# Fitting a helical minibinder to the Korravirus head-to-tail stopper

This site on the Korravirus head-to-tail stopper poses a problem of shape and polarity. Its strands display aromatic and aliphatic side chains beside glycines, with hydroxyl groups and charges nearby. A binder must cover the uneven nonpolar surface while leaving the polar groups with partners or access to water.

Target sequence: MFKVIGENSLTGNKWDCEVDIATREEANRIRKGYKSLESDHKITYYVVEEVQTKTRHSLTAAEVLPDDEILTDGGWLIVGGVFTPREGEVSLFTSQGLVTVHSNATVNVRRAD

Starting binder, 68 residues: QLAALWAFIRATMPPEEAEAFRRFLEPFRDELESALGRMLRRGLMSEEWLQNVYEQLYQNYQRDKANQ

Every structure and outcome here comes from computational prediction, and none from laboratory measurement.

Initially, binder helices 3 and 4 surround target Phe93, while the binder's loop residue Phe28 rests against target Phe83, Thr84 and Pro85. Each mutant is built from and compared with the parent, the best design so far. All substitutions are in the binder.

## p.Phe28Tyr

The p.Phe28Tyr mutant is predicted to bind more weakly. Tyrosine retains target Phe83 and Pro85 but loses Thr84. Elsewhere, binder Glu31 leaves target Phe83 and binder Val53 reaches target Gly97. The added hydroxyl may disturb how the ring sits.

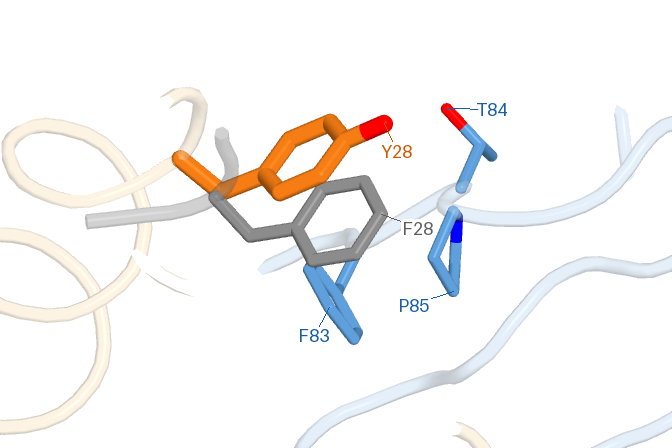
The p.Phe28Tyr site, with the old side chain gray, the new one orange, and target Phe83, Thr84 and Pro85 blue. Throughout, dashed lines are the polar contacts of just the one model drawn; the text goes by what most predictions agree on, which may be fewer bonds.

## p.Ala35Tyr

With p.Ala35Tyr, the design is expected to be a much weaker binder. Alanine in helix 3 lies against target Phe93, and there may be no room for a large ring. The mutant cannot be placed reliably on the target, so crowding remains an inference.

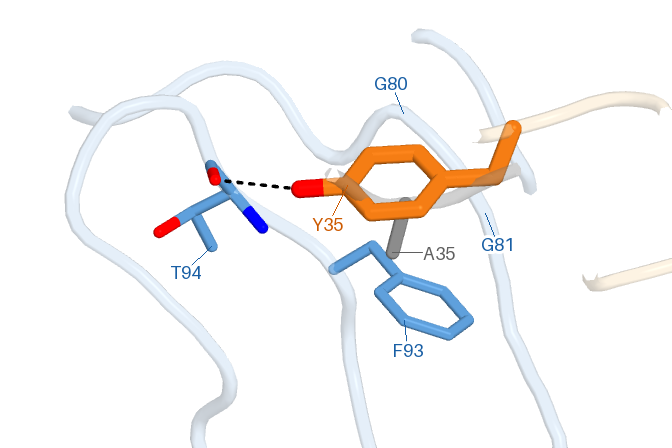
The p.Ala35Tyr site with target Gly80, Gly81, Phe93 and Thr94.

## p.Ala35Ile/p.Arg63Phe

The pair p.Ala35Ile/p.Arg63Phe is computed to be strongly unfavorable. Ile35 touches target Gly81 as well as Phe93. In helix 4, Phe63 lies against target Arg86, giving up arginine's salt bridge to target Glu89. Binder Phe28, Glu31 and Arg42 each lose some packing. Branched isoleucine may wedge the surfaces apart, although neither substitution is tested alone.

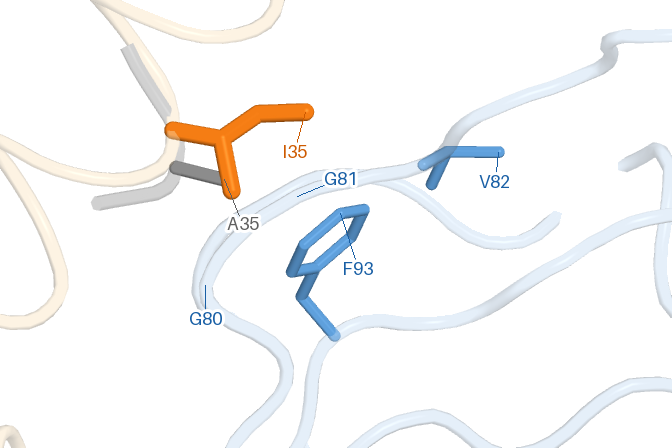
The p.Ala35Ile site with target Gly80, Gly81, Val82 and Phe93.

## p.Phe24Leu

The helix 2 mutant p.Phe24Leu is predicted to bind far worse. Phenylalanine only grazes target Pro85, and leucine makes no persistent contact. Yet binder Asn52 and Asn60 lose hydrogen bonds and binder Leu57 leaves target Phe83, even as binder Asp64 pairs with target Arg86. Phe24 probably supports the binding face from behind.

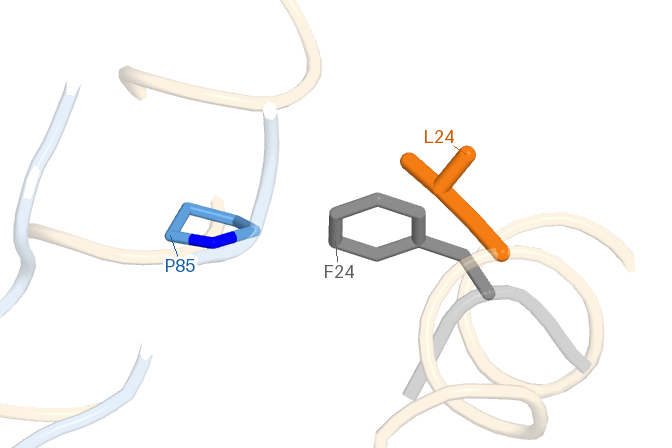
The p.Phe24Leu site with target Pro85.

## p.Leu32Trp/p.Arg41Lys

Combining p.Leu32Trp/p.Arg41Lys is expected to give a weaker binder. In helix 3, tryptophan meets target Phe93 as leucine does, while lysine loses arginine's faint contact with target Glu18 and Tyr34. The indole may be too bulky, but the contacts do not identify a cause.

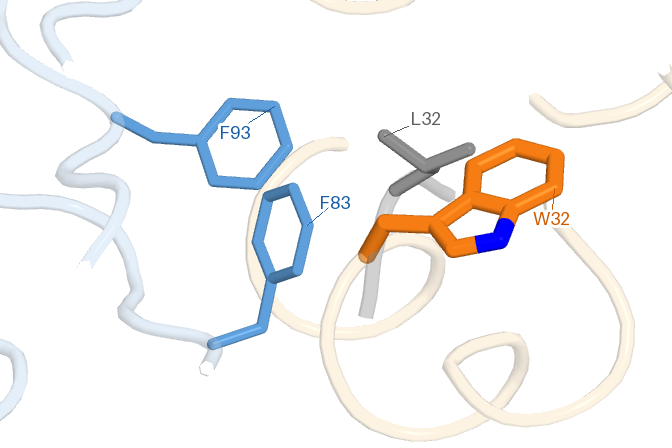
The p.Leu32Trp site with target Phe83 and Phe93.

## p.Leu32Met

The p.Leu32Met mutant is predicted to bind more tightly and becomes the parent. Methionine preserves the contact with target Phe93. Binder Val53 gains target Gly97, while binder Met39 leaves Phe93. A flexible nonpolar chain of similar size may let the helices settle more comfortably.

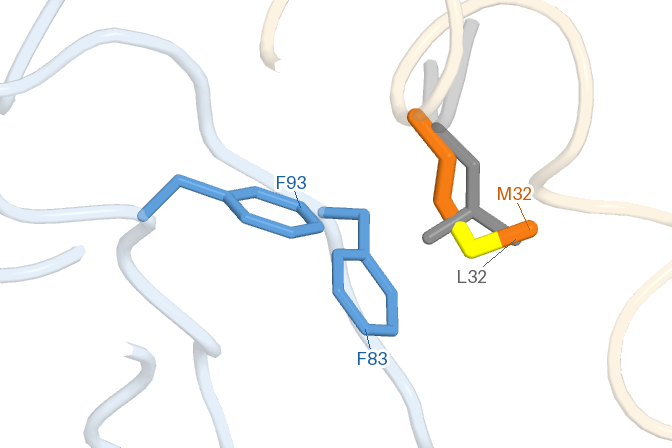
The p.Leu32Met site with target Phe83 and Phe93.

## p.Pro15Gly/p.Phe28Tyr

On the Met32 parent, p.Pro15Gly/p.Phe28Tyr is computed to be highly unfavorable. Tyr28 keeps the ring's packing and adds hydrogen bonds to the backbone of target Thr84 and Pro85. Position 15, in helix 2, has no lasting target contact with either residue. Flexible glycine could loosen the fold and compound a cost from tyrosine.

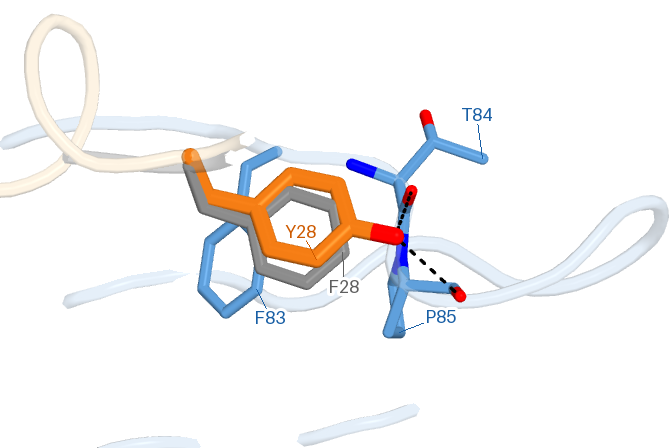
The p.Phe28Tyr site with target Phe83, Thr84 and Pro85, the old binder overlaid on the new pose.

## p.Asn52Arg

Predicted binding is essentially unchanged by p.Asn52Arg, so the parent stays. This helix 4 position trades a hydrogen bond to the backbone of target Leu98 for one to that of Gln96. The exchange appears roughly even.

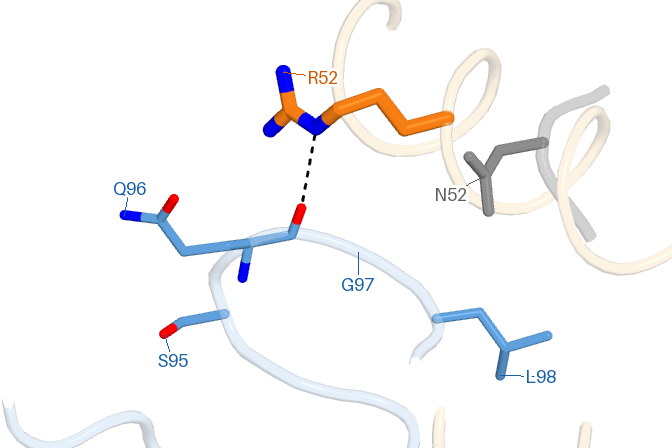
The p.Asn52Arg site with target Ser95, Gln96, Gly97 and Leu98.

## p.Gln56Arg/p.Arg63Leu

The helix 4 pair p.Gln56Arg/p.Arg63Leu is computed to be about neutral and is not retained. Arg56, like glutamine, rests on target Leu98. Leu63 lies against target Arg86, removing both the salt bridge to target Glu89 and the like-charge approach to Arg86. Those effects may cancel.

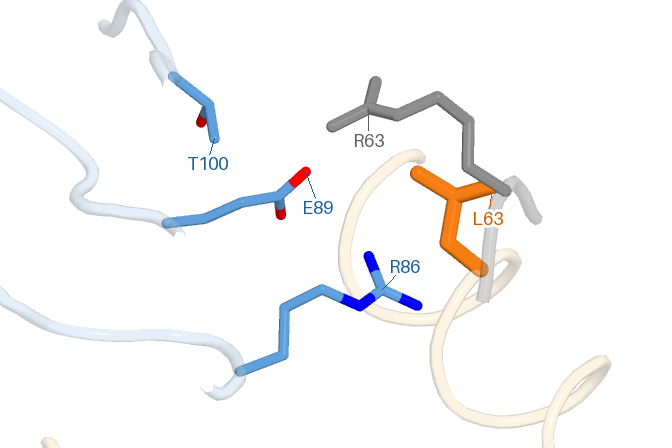
The p.Arg63Leu site with target Arg86, Glu89 and Thr100.

## p.Glu31Arg

Reversing a helix 3 charge with p.Glu31Arg is expected to make a weaker binder. Both side chains lean on target Phe83, so the contacts leave this result unexplained.

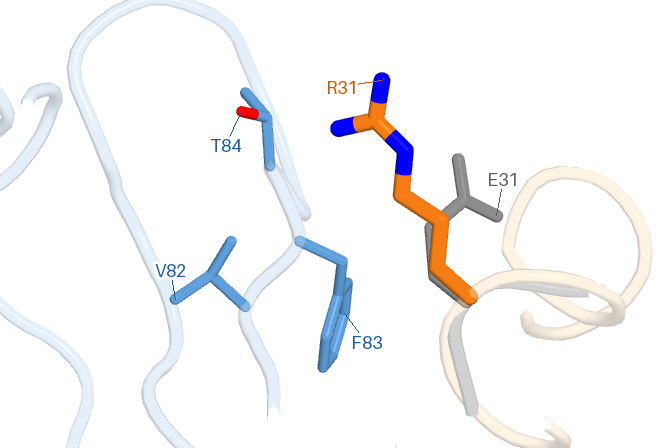
The p.Glu31Arg site with target Val82, Phe83 and Thr84, the old binder overlaid on the new pose.

## p.Phe28Tyr/p.Asn67Ser

The p.Phe28Tyr/p.Asn67Ser mutant is predicted to bind worse. Tyr28 maintains its packing and hydrogen-bonds to the backbone of target Pro85. Near the end of helix 4, Ser67 loses a glancing contact with target Arg86. The result echoes tyrosine alone, suggesting that the new bond may not repay the hydroxyl's removal from water.

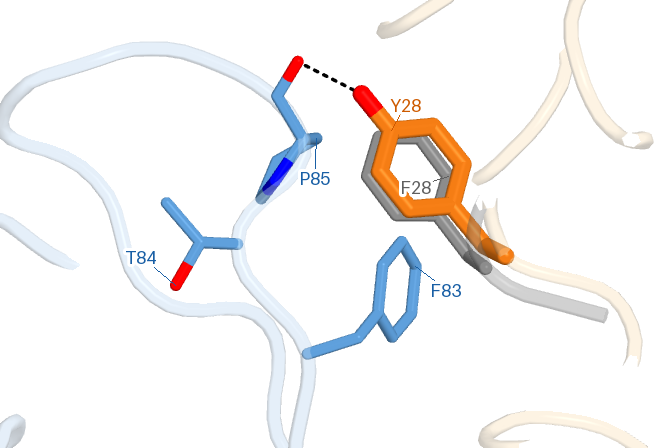
The p.Phe28Tyr site with target Phe83, Thr84 and Pro85.

## p.Met39Ile/p.Arg63Gly

Together, p.Met39Ile/p.Arg63Gly are computed to be unfavorable. From helix 3, the parent's Met39 reaches target Val79, Thr94 and Ser95, whereas isoleucine meets only Gly80. Gly63 forfeits the salt bridge to target Glu89. Shorter reach at 39 or a helix loosened by glycine could each contribute.

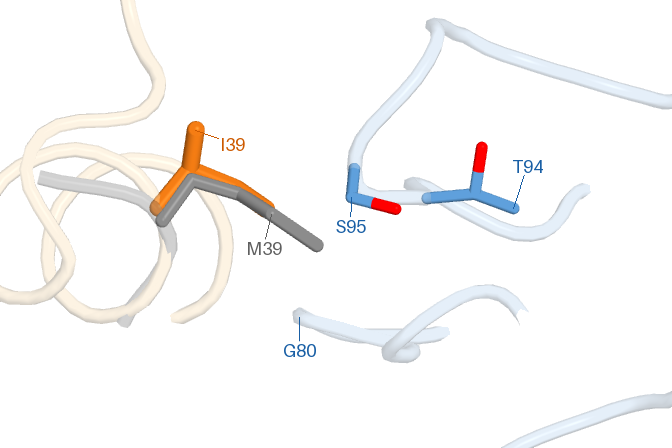
The p.Met39Ile site with target Gly80, Thr94 and Ser95, the old binder overlaid on the new pose.

## p.Phe28Gln

The p.Phe28Gln mutant is predicted to bind much more weakly. Glutamine holds target Phe83 but loses Thr84 and Pro85, and the salt bridge from binder Arg38 to target Asp67 disappears. A slender polar chain seems a poor replacement for a broad nonpolar ring.

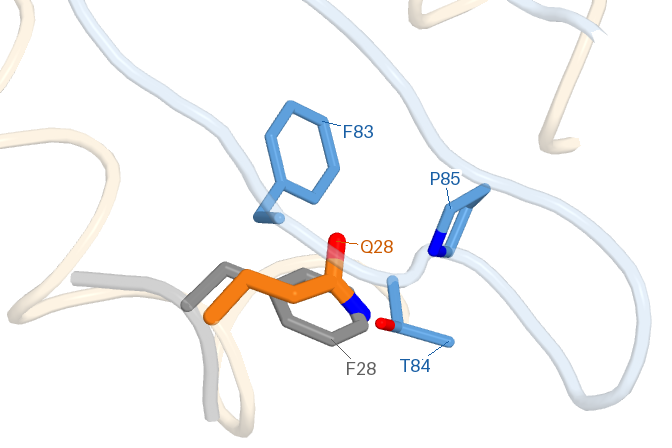
The p.Phe28Gln site with target Phe83, Thr84 and Pro85.

## p.Met39Phe

A far weaker binder is expected from p.Met39Phe. The ring keeps target Thr94 and Ser95 and exchanges Val79 for Gly80 and Phe93, while binder Leu44 loses Ser95. Considered alongside isoleucine, this suggests that the space suits a flexible, unbranched chain.

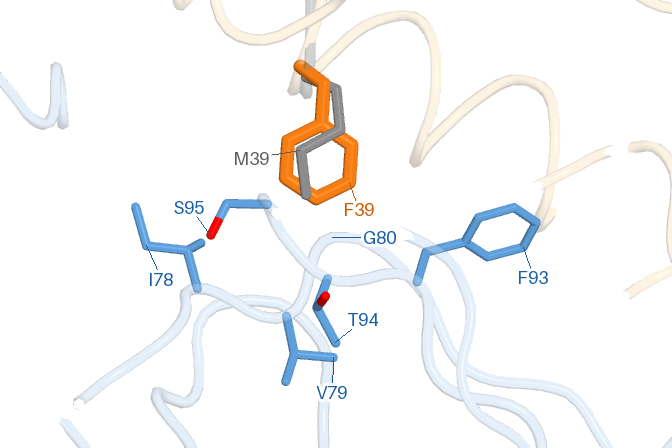
The p.Met39Phe site with target Val79, Gly80, Phe93, Thr94 and Ser95, the old binder overlaid on the new pose.

## p.Gln56Tyr

The substitution p.Gln56Tyr is computed to be strongly unfavorable. Tyrosine keeps target Leu98 and adds packing and hydrogen bonds with target Ser91 and Thr100. However, binder Asn60 loses its bond to Ser91, and binder Phe28 loses target Thr84. The ring may gain its contacts at the expense of better-placed ones.

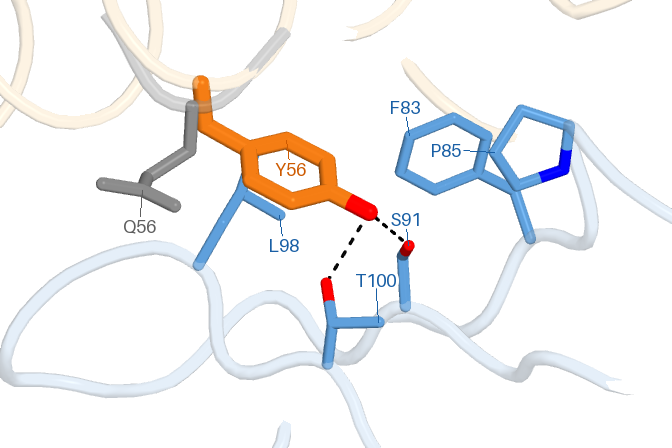
The p.Gln56Tyr site with target Phe83, Pro85, Ser91, Leu98 and Thr100.

## p.Met32Ile

With p.Met32Ile, the design is predicted to bind better and becomes the parent. Target Phe93 remains the partner, and binder Arg38 loses a hydrogen bond to the backbone of target Gly80. These contacts do not explain the gain, though the more rigid isoleucine may sacrifice less freedom on binding.

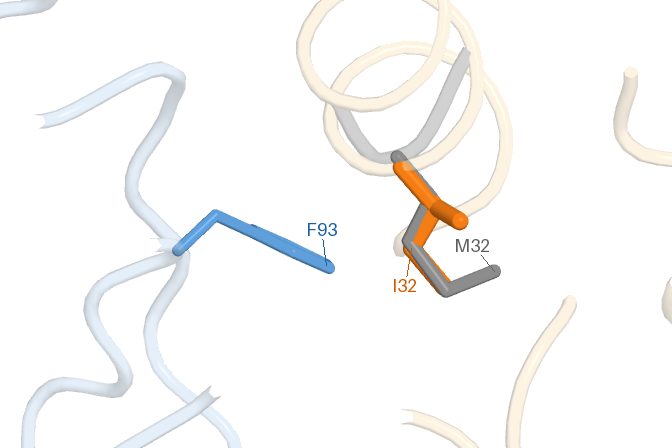
The p.Met32Ile site with target Phe93.

## p.Arg63Glu

The p.Arg63Glu mutant is predicted to bind about as well as the Ile32 parent, which stays. Glutamate forms a salt bridge with target Arg86 but sits near target Glu89, mirroring arginine's situation. Either charge meets both attraction and repulsion, which plausibly explains the tie.

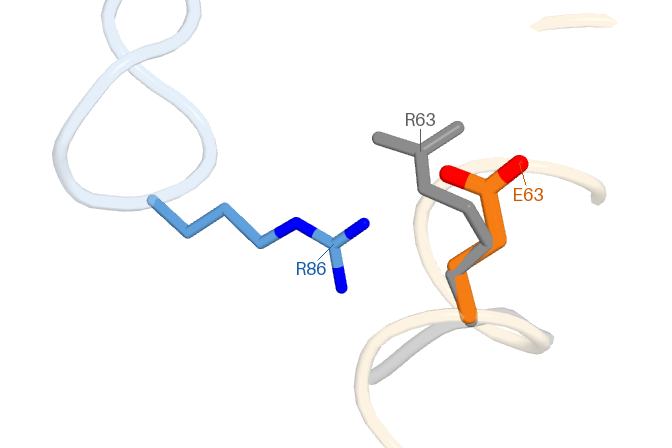
The p.Arg63Glu site with target Arg86, the old binder overlaid on the new pose.

## p.Phe28Tyr/p.Asn52Arg

The combination p.Phe28Tyr/p.Asn52Arg is expected to be a weaker binder. Tyr28 adds hydrogen bonds to the backbone of target Thr84 and Pro85. Arg52 shifts its backbone partner from target Leu98 to Gln96, which binder Trp49 no longer touches. Given the earlier single substitutions, tyrosine is the likelier cause.

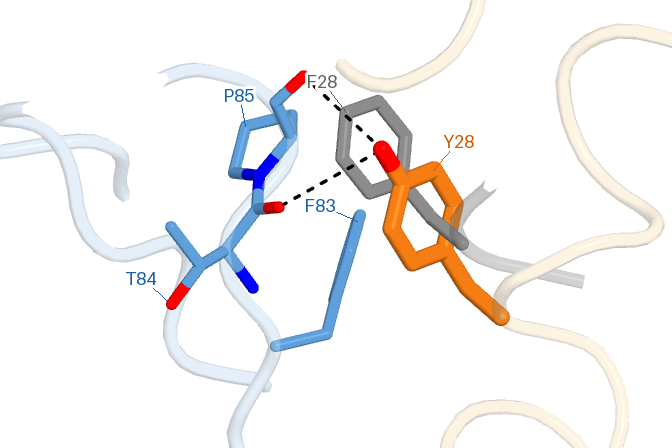
The p.Phe28Tyr site with target Phe83, Thr84 and Pro85.

## p.Asp64Tyr/p.Asn67Ser

The p.Asp64Tyr/p.Asn67Ser mutant is predicted to bind more tightly, and both helix 4 substitutions are kept. Neither residue at 64 contacts the target consistently, and Ser67, like asparagine, merely brushes target Arg86. The contacts offer no explanation, and neither substitution can take the credit alone.

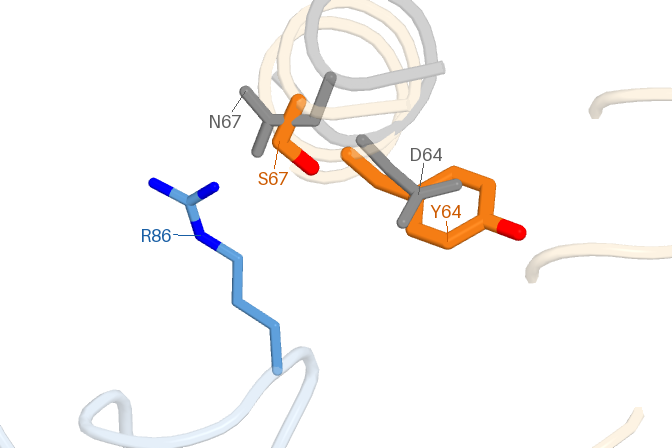
The p.Asp64Tyr/p.Asn67Ser sites with target Arg86.

## The resulting design

The best design overall carries p.Leu32Ile/p.Asp64Tyr/p.Asn67Ser relative to the start. It is predicted to bind far better than the starting binder, and its interface is modelled with confidence.

Final sequence: QLAALWAFIRATMPPEEAEAFRRFLEPFRDEIESALGRMLRRGLMSEEWLQNVYEQLYQNYQRYKASQ

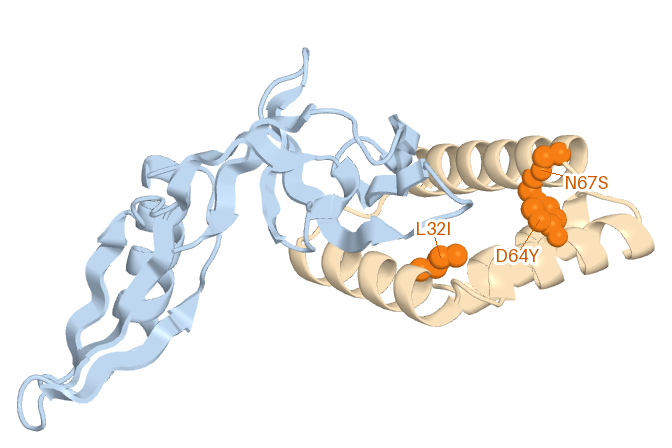
The whole final complex, with the target pale blue, the binder pale orange, and side chains that differ from the start as orange spheres.

## What this target wants from a binder

The predictions favor a close nonpolar fit around target Phe93, supplied by binder Ile32, Ala35, Met39, Trp49 and Val53. Among the residues tried, they prefer medium-sized isoleucine at 32, small alanine at 35 and flexible methionine at 39. They also favor phenylalanine at 28, over target Phe83 to Pro85, and at 24, apparently as support.

Around this core, the modelled interface keeps binder Arg38 and Arg42 paired with target Asp67, binder Asn60 bonded to target Ser91 and Thr100, and binder Glu31 against target Phe83. Binder position 52 tolerates arginine, 63 accepts either charge, and Tyr64 with Ser67 is favored as a pair.

The predictions argue against aromatic bulk at binder positions 35, 39 and 56, and possibly 32, against arginine at 31, and against polar groups at 28, even when these add hydrogen bonds.